# Substitutions in a nanobody against a Dysgonomas glycoside hydrolase

Our starting design is a 112-residue nanobody that sits against a mostly helical patch of its target, a family 19 glycoside hydrolase from Dysgonomas. Nothing here is measured: every structure and every effect on binding is a computed prediction.

Target sequence: MQISNEQLKRIYPYSIQANRDKYLPFINQYAQAYKVNTYEAICAFLAQIGHESGQLKYVEELATGKAYEGRRALGNTFKGDGVRYKGRGLIQITGRANYTLLSKDLGIDFVANPQLLIEPQNAVLSAFWYWNKHNLNKYATLKEEDFKTITRKINGGLNGYSDRVNIWNKAKEVLK

Starting design: EVQLVESGGGLVQAGGSLRLSCVASGIDLSISLLAWYRQPPGNERDWVATIIFDDIIYADSVKGRFTVSRDNAKNTLYLQMNSLEPEDTATYYCWDIVDKIWGQGTLVTVSS

Predicted starting complex, target first:
């Protein structure tokens, strides 16, 4: 499945064209490579990254990351890790533990060079990596309860759920 | 079934060159995410290069000496190794990042 720029604009009406031009080619390429290429899977994926990135507006969180200092669940056990490994990419990869797993799986040293995650190719790649790592296609069934499960696995809860559902409904309408 | 088969390893003198091949079956390399790794004797696997479509990222230890290329018609990934040093001695593997499939490896020995 290939998504057009006009389709993506209808799914992400708050996105600007410069950002759609930047990320859409990688979305189409990696959706094919990571087998996130069924109607059910790509609709759920676009909903989740749309919410996490502010419809492609953000690939680095605006806060400094100090709130993540010392968070053992994130693996932030060294001084400065919260700042160094703040959320980056379209799905907001956060914490030394996730940066380490991402680096190991992809062979790119994001632990030493965390800023590489904001480059457009890597910002998209890390989102598909996360989706694949957590087997989220399993829950891409068009059932709302499964969409809640995806949301919990990405967010740790249901923060922003109504925005995610709104984007999900747009994707389902546009890509049918 | 997905298979990756490395070849082209052998014995080479320090300063020499060697080209490794990774032939894929069951996957289309033009849309695959791949990496080269190497395992020195008695050590863990070390990352060498990552191939993400048209972009290639190299480890600092091989940058400028090793070059990755791809022949989509032959479904083959290449690793051209120049200016070889004894510390490049290792078994070299290609790896499919998405499906997490390793090749069997090809041994490169660089003599002083």
């Amino acid at each position: 499945m290939q998504i057009s720029n006009e389709q993506l604009k209808r799914i992400y009406p708050y996105s600007i064209q410069a950002n759609r031009d930047k990320y859409l080619p990688f979305i189409n390429q990696y959706a094919q490579a990571y087998k996130v290429n069924t109607y059910e899977a790509i609709c759920a994926f676009l909903a989740q990254i749309g919410h996490e990135s502010g419809q492609l507006k953000y690939v680095e969180e605006l806060a400094t990351g100090k709130a993540y200092e010392g968070r053992r669940a994130l693996g932030n056990t060294f001084k400065g890790d919260g700042v160094r490994y703040k959320g980056r990419g379209l799905i907001q990869i956060t914490g030394r533990a996730n940066y380490t797993l991402l680096s190991k799986d992809l062979g790119i040293d994001f632990v030493a060079n965390p800023q590489l995650l904001i480059e457009p190719q890597n910002a998209v790649l890390s989102a598909f990596w996360y989706w694949n790592k957590h087997n989220l296609n399993k829950y891409a069934t068009l059932k709302e309860e499964d969409f809640k499960t995806i949301t919990r696995k990405i967010n740790g809860g249901l923060n922003g759920y109504s925005d995610r559902v709104n984007i999900w409904n747009k994707a389902k309408e546009v890509l049918k | 079934e997905v298979q990756l088969v490395e070849s082209g390893g052998g014995l080479v003198q320090a300063g020499g060159s060697l080209r490794l091949s990774c032939v894929a079956s069951g996957i289309d390399l033009s849309i695959s995410l791949l990496a080269w790794y190497r395992q020195p004797p008695g050590n863990e696997r070390d990352w060498v290069a990552t191939i993400i479509f048209d972009d290639i990222i190299y480890a600092d230890s091989v940058k400028g000496r090793f070059t990755v290329s791809r022949d989509n018609a032959k479904n083959t990934l290449y690793l051209q190794m120049n200016s070889l040093e004894p510390e490049d001695t290792a078994t070299y593997y290609c790896w499919d990042i998405v499906d997490k499939i390793w090749g069997q490896g090809t041994l490169v020995t660089v003599s002083s």

Numbering is sequential along each chain, with no antibody scheme. The binder's Ile31 and Leu33 (CDR1), Ile52 and Phe53 (CDR2) and Val98 (CDR3) cover a target helix bearing Gln29, Tyr30, Gln32, Ala33 and Tyr34. Binder Tyr37, Trp47 and Thr50 hydrogen-bond to the target backbone at Lys104, Gly107 and Leu106, respectively. Binder Asp55 hydrogen-bonds to target Gln121, and binder Asp99 forms a salt bridge with target Lys35. Each trial modifies the template, meaning the best design so far.

1. Do I56T and I57N, both in CDR2, make this a better binder? Result: Yes, they are predicted to, and both enter the template. Position 56 has no stable contact before or after, while residue 57 shifts from target Ile108 to Gly107. Binder Thr50 and Ile52 now pack against target Leu106, and binder Lys100 hydrogen-bonds to target Asn132, though binder Trp95 leaves target Asp105. The polar pair may let the interface settle differently, but neither substitution can be credited alone.

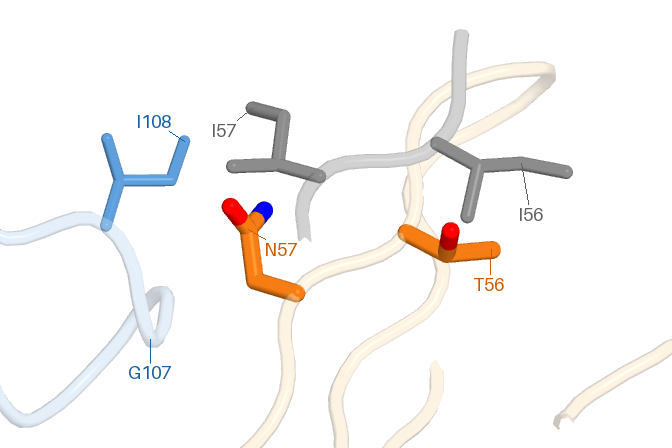
I56T and I57N near target Gly107 and Ile108, with old side chains gray, new ones orange and target residues blue. In every panel, a dashed line is a polar contact in that particular model; a bond that most other predictions lack is treated as absent in the text.

2. May I ask whether L33I, F53H and I97S are good or bad news for binding? Result: Bad news, by prediction. Binder residue 33 keeps target Tyr30 and Tyr34, and residue 97 in CDR3 still only grazes the target. However, His53 loses target Tyr30, and binder Ile52 loses target Leu106. Smaller, more polar histidine may cover the helix less well, though three changes share the outcome.

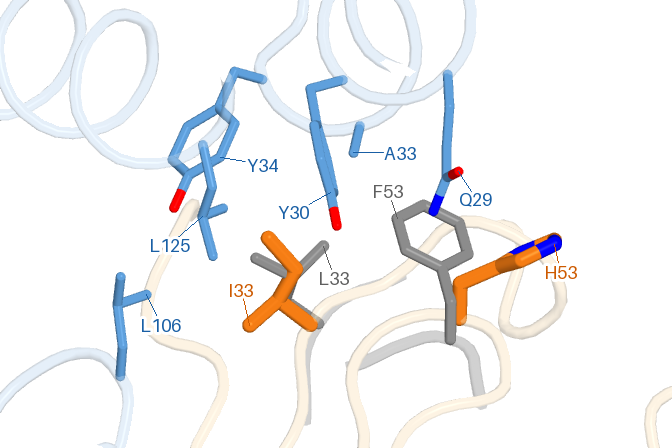
L33I and F53H with target Gln29, Tyr30, Ala33, Tyr34, Leu106 and Leu125.

3. Where does the S32A variant land relative to the template? Result: Far above it in predicted binding, so it becomes the template. Neither serine nor alanine at this CDR1 position holds a target contact, so contacts do not explain the gain. Removing the hydroxyl might favor a loop shape that positions the neighboring binder residues well.

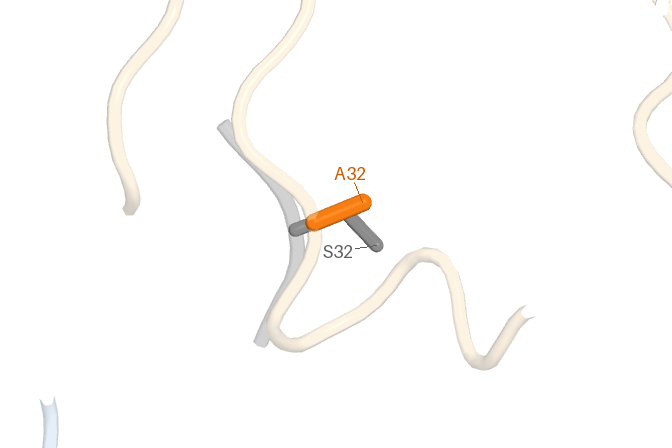
S32A, with no target residue near enough to draw.

4. True or false: L33M would boost affinity for the target? Result: False; predicted affinity falls sharply. Leucine rests on target Tyr34, whereas methionine also reaches target Tyr30 and Ala33. Touching more does not guarantee a better fit, and the longer, flexible chain may crowd the helix.

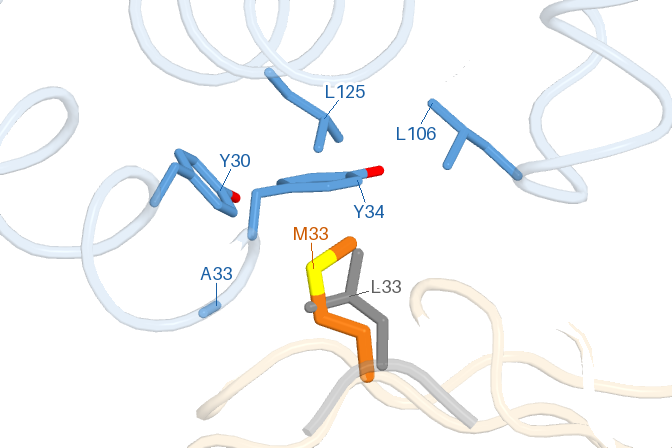
L33M with target Tyr30, Ala33, Tyr34, Leu106 and Leu125.

5. Can you tell me whether I27Q leaves binding better or worse? Result: Neither; modelled binding is about equal, and the template stays. Isoleucine at this CDR1 position has no lasting contact, and glutamine only brushes target Lys35, probably too lightly to matter.

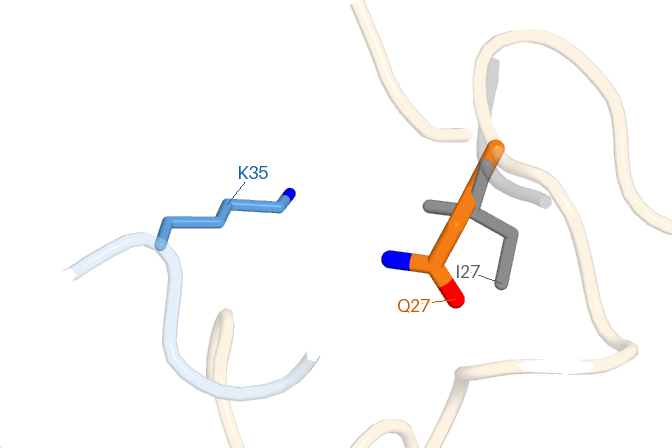
I27Q beside target Lys35.

6. Does V98L improve the binder? Result: No, it is predicted to be much worse. Binder Val98 lies against target Tyr34, but the leucine variant cannot be placed on the target with confidence. Leucine is longer and branches farther from the backbone, so it may overfill a snug site.

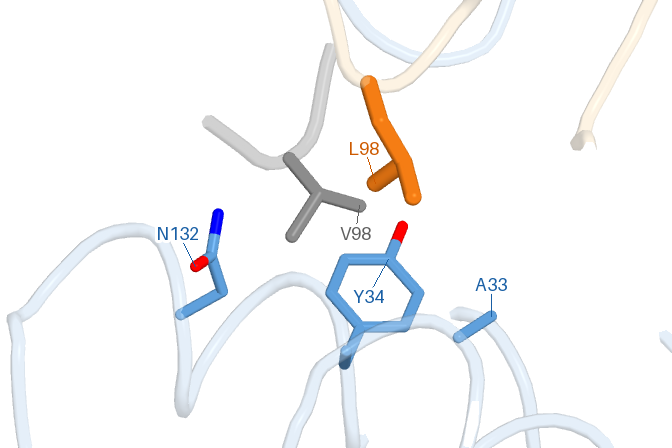
V98L with target Ala33, Tyr34 and Asn132.

7. Is I97L good or bad news for binding? Result: Bad news in the prediction. Binder Ile97 lightly touches target Tyr34, Asp105, Leu106 and Asn132, and leucine loses the touch on Tyr34. Since the two side chains are isomers, shape seems to matter here, even though the contacts are faint.

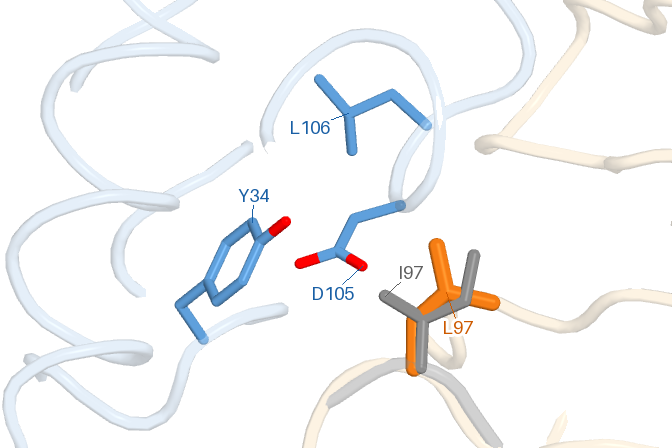
I97L with target Tyr34, Asp105 and Leu106.

8. Where does a variant with A32S, T56K and N57R stand against the template? Result: Below it, as computed. Binder Asn57 skims target Gly107 and Ile108, while arginine packs against Ile108 and hydrogen-bonds to target Asn122. Yet binder Thr50 and Ile52 both lose target Leu106. Positions 32 and 56 still lack stable contacts. Undoing S32A plausibly contributes, but its share cannot be separated from that of the two new positive charges.

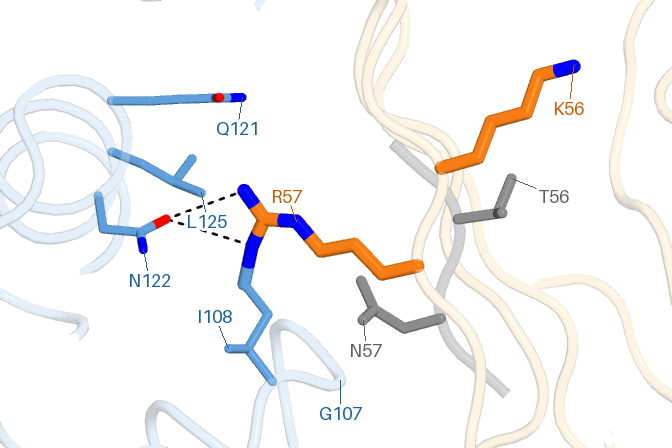
T56K and N57R with target Gly107, Ile108, Gln121, Asn122 and Leu125.

9. True or false: I97R would raise affinity? Result: False; expected affinity drops steeply. The light contacts of binder Ile97 give way to a complex too uncertain to interpret. A long, charged side chain may be hard to accommodate beside target Tyr34 and Leu106.

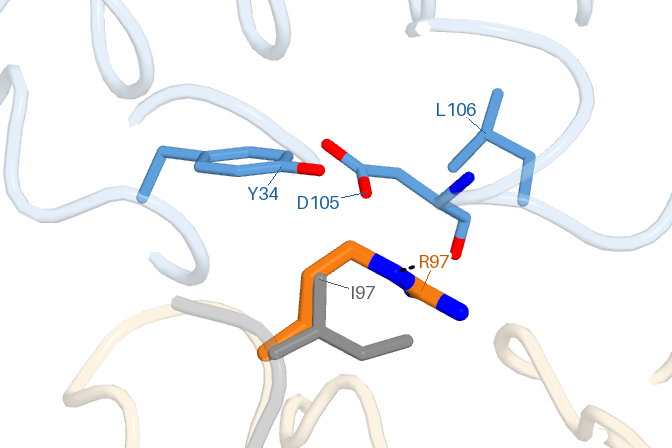
I97R with target Tyr34, Asp105 and Leu106.

10. Do T50I, N57Y and V98L leave binding better or worse? Result: Far worse, by prediction. In the template these positions meet target Leu106, the Gly107–Ile108 loop and Tyr34, respectively, but the variant finds no reliable placement. V98L does that alone, so we learn little about the other two substitutions.

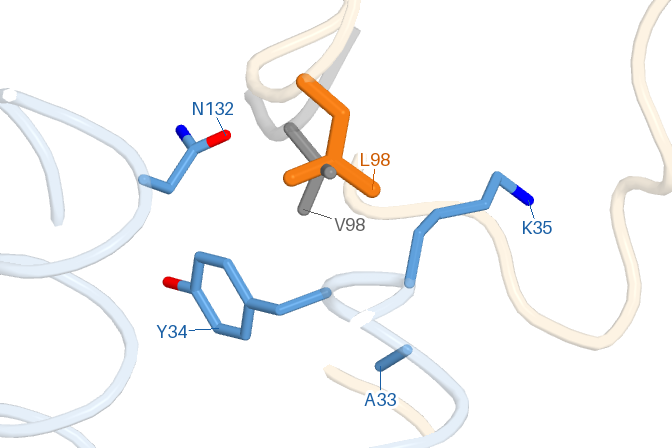
V98L with target Ala33, Tyr34, Lys35 and Asn132.

11. Does L33Y make a better binder? Result: No, a far worse one is predicted. Binder Leu33 sits against target Tyr34, whereas with tyrosine no trustworthy binding arrangement emerges. As with methionine, the side chain may need more room than the helix allows.

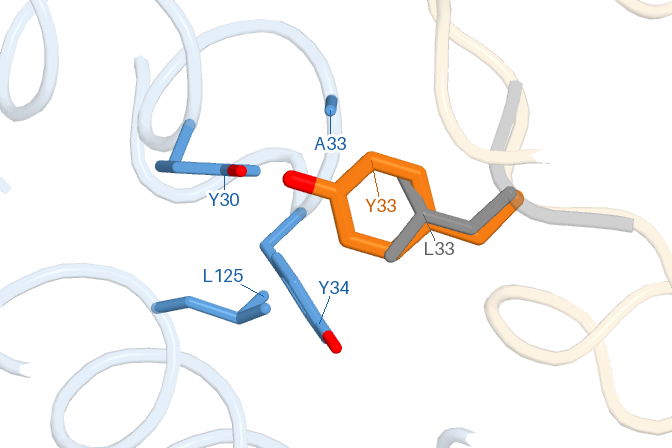
L33Y laid onto the earlier design's pose, with target Tyr30, Ala33, Tyr34 and Leu125.

12. May I ask what news L33F and D55E bring for binding? Result: Very bad news, as modelled. Phenylalanine keeps leucine's contact with target Tyr34 and adds target Tyr30, Ala33 and Leu125. Glutamate preserves the hydrogen bond to target Gln121. Excess bulk at binder position 33 would fit the earlier trials, although the longer acid may also cost something.

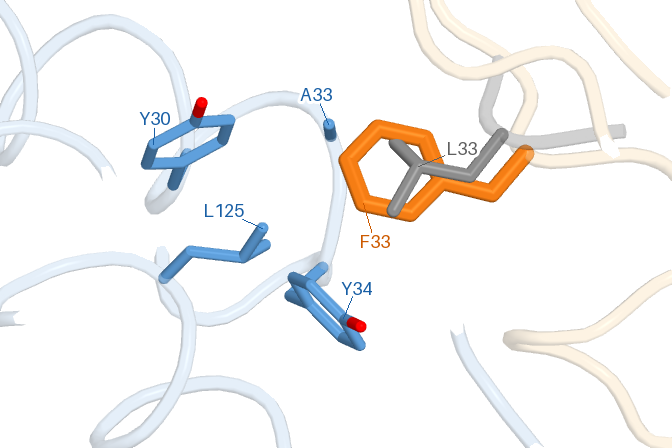
L33F with target Tyr30, Ala33, Tyr34 and Leu125.

13. Where do I52L, F53H and V98I put the design relative to the template? Result: Far below it in predicted binding. The original residues rest on target Leu106, on Gln29 and Tyr30, and on Tyr34, respectively. The variant's position is too uncertain to show new contacts. Reshaping three packing residues at once may spoil the fit, but we cannot single one out.

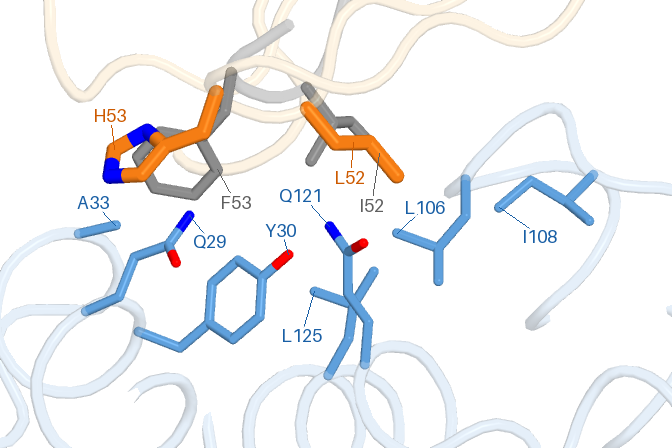
I52L and F53H with target Gln29, Tyr30, Ala33, Leu106, Ile108, Gln121 and Leu125.

14. True or false: I27Q, D54E and D55N together would boost affinity? Result: True; predicted affinity rises, and all three join the template. Binder Gln27 again grazes target Lys35, position 54 has no stable contact either way, and Asn55 keeps aspartate's hydrogen bond to target Gln121. Because I27Q alone changes little, the CDR2 pair is the likelier source. A neutral amide may be cheaper to bury than a carboxylate, but the contacts do not settle this.

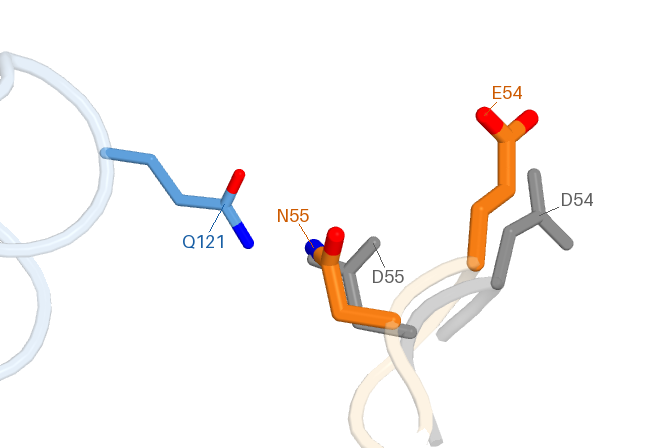
D54E and D55N near target Gln121.

15. Tell me, is binding better or worse with T50F, I52L and F53Y? Result: Much worse, as computed. Binder residue 50 still meets target Leu106, but residue 52 loses it and keeps only target Tyr30. Binder Tyr53 gains a hydrogen bond to the backbone of target Gln29 while giving up target Tyr30 and Ala33. The new bond apparently does not repay the lost hydrophobic packing.

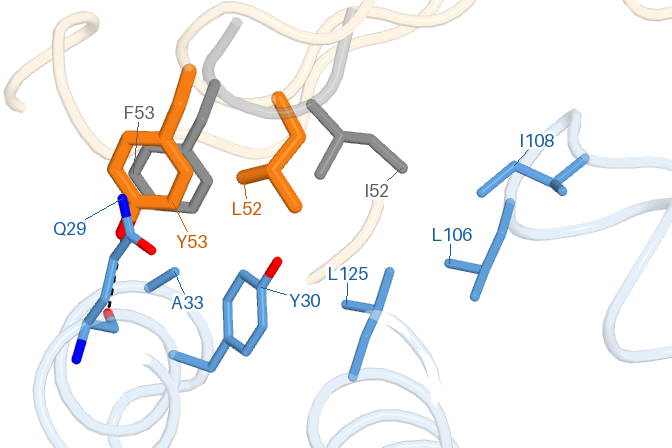
I52L and F53Y with target Gln29, Tyr30, Ala33, Leu106, Ile108 and Leu125.

16. Does L33I by itself improve the binder? Result: No, predicted binding is about the same, and the template keeps leucine. Isoleucine retains target Tyr34 and adds target Ala33. This site seems to tolerate different branching at the same size, which hints that the loss in trial 2 comes from the other substitutions.

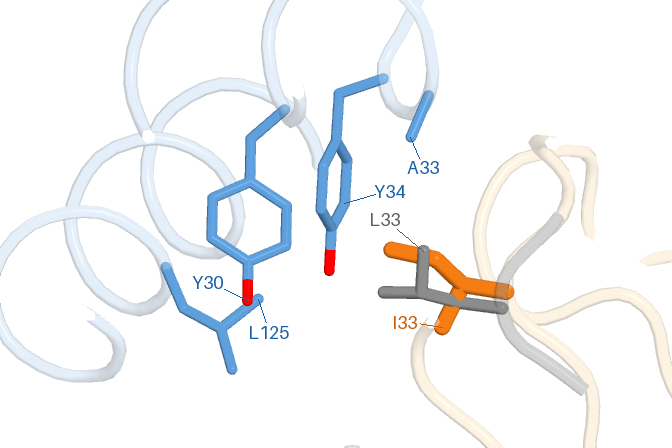
L33I with target Tyr30, Ala33, Tyr34 and Leu125.

17. Is V98L good or bad news on the updated template? Result: Very bad news again for predicted binding. Valine's packing against target Tyr34 gives way to an uncertain placement, so the changes in CDR1 and CDR2 appear to make no room for leucine.

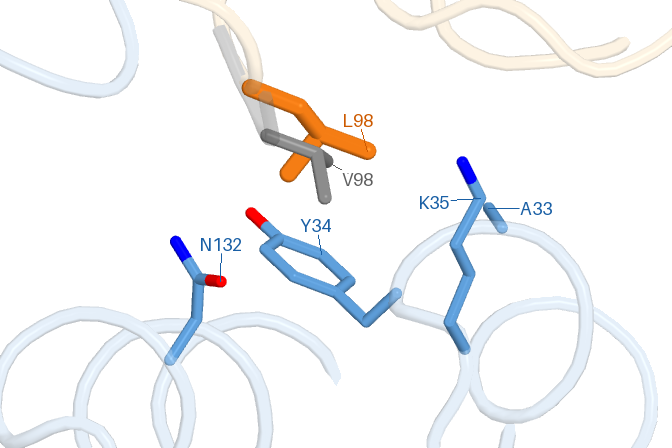
V98L beside target Ala33, Tyr34, Lys35 and Asn132.

18. Where does I97Y land relative to the template? Result: Far below it, by prediction. Tyrosine leans on target Asp105 but drops isoleucine's light contacts with target Tyr34, Leu106 and Asn132. Binder Thr50 also loses target Leu106, although binder Lys100 gains a hydrogen bond to the backbone of target Asn132. The ring may wedge neighboring surfaces apart.

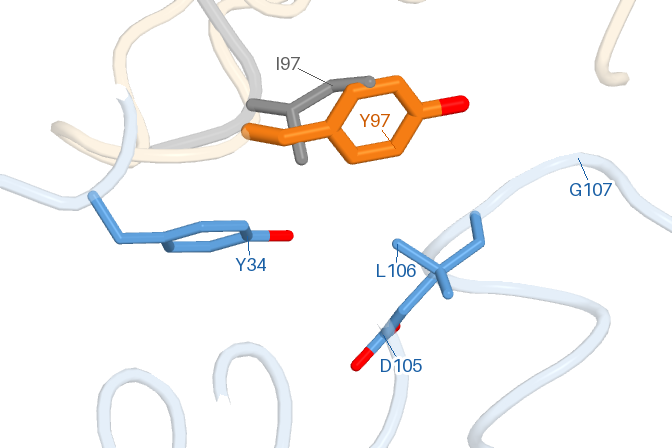
I97Y with target Tyr34, Asp105, Leu106 and Gly107.

The best design is the template from trial 14, carrying I27Q, S32A, D54E, D55N, I56T and I57N. It is predicted to bind far better than the start, with a confidently modelled interface.

Final design: EVQLVESGGGLVQAGGSLRLSCVASGQDLSIALLAWYRQPPGNERDWVATIIFENTNYADSVKGRFTVSRDNAKNTLYLQMNSLEPEDTATYYCWDIVDKIWGQGTLVTVSS

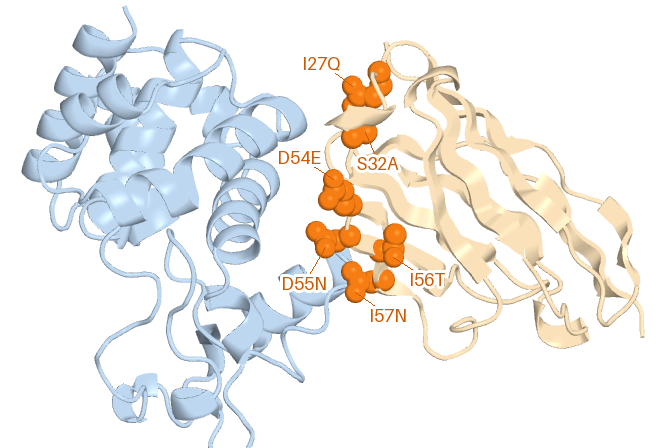
The final complex, with the target pale blue, the binder pale orange and side chains that differ from the start as orange spheres.

So what does this target want? The predictions favor closely fitted hydrophobic side chains: binder Leu33 and Val98 on target Tyr34, binder Phe53 across target Gln29, Tyr30 and Ala33, and binder Ile52, helped by Thr50, on target Leu106. Binder Ile31 covers target Gln32, while binder Trp47 and Asn57 meet target Gly107. Polar links run from binder Asn55, Asp99 and Lys100 to target Gln121, Lys35 and Asn132, respectively.

Within the binder, the predictions favor alanine at 32, leucine or isoleucine at 33, isoleucine at 97 and valine at 98. They also favor the polar run Glu54, Asn55, Thr56 and Asn57, though that evidence comes only from combinations. They disfavor longer or aromatic side chains at 33 and 97, leucine at 97 or 98, and combinations that give up packing on target Tyr30 or Leu106, even when a new hydrogen bond appears.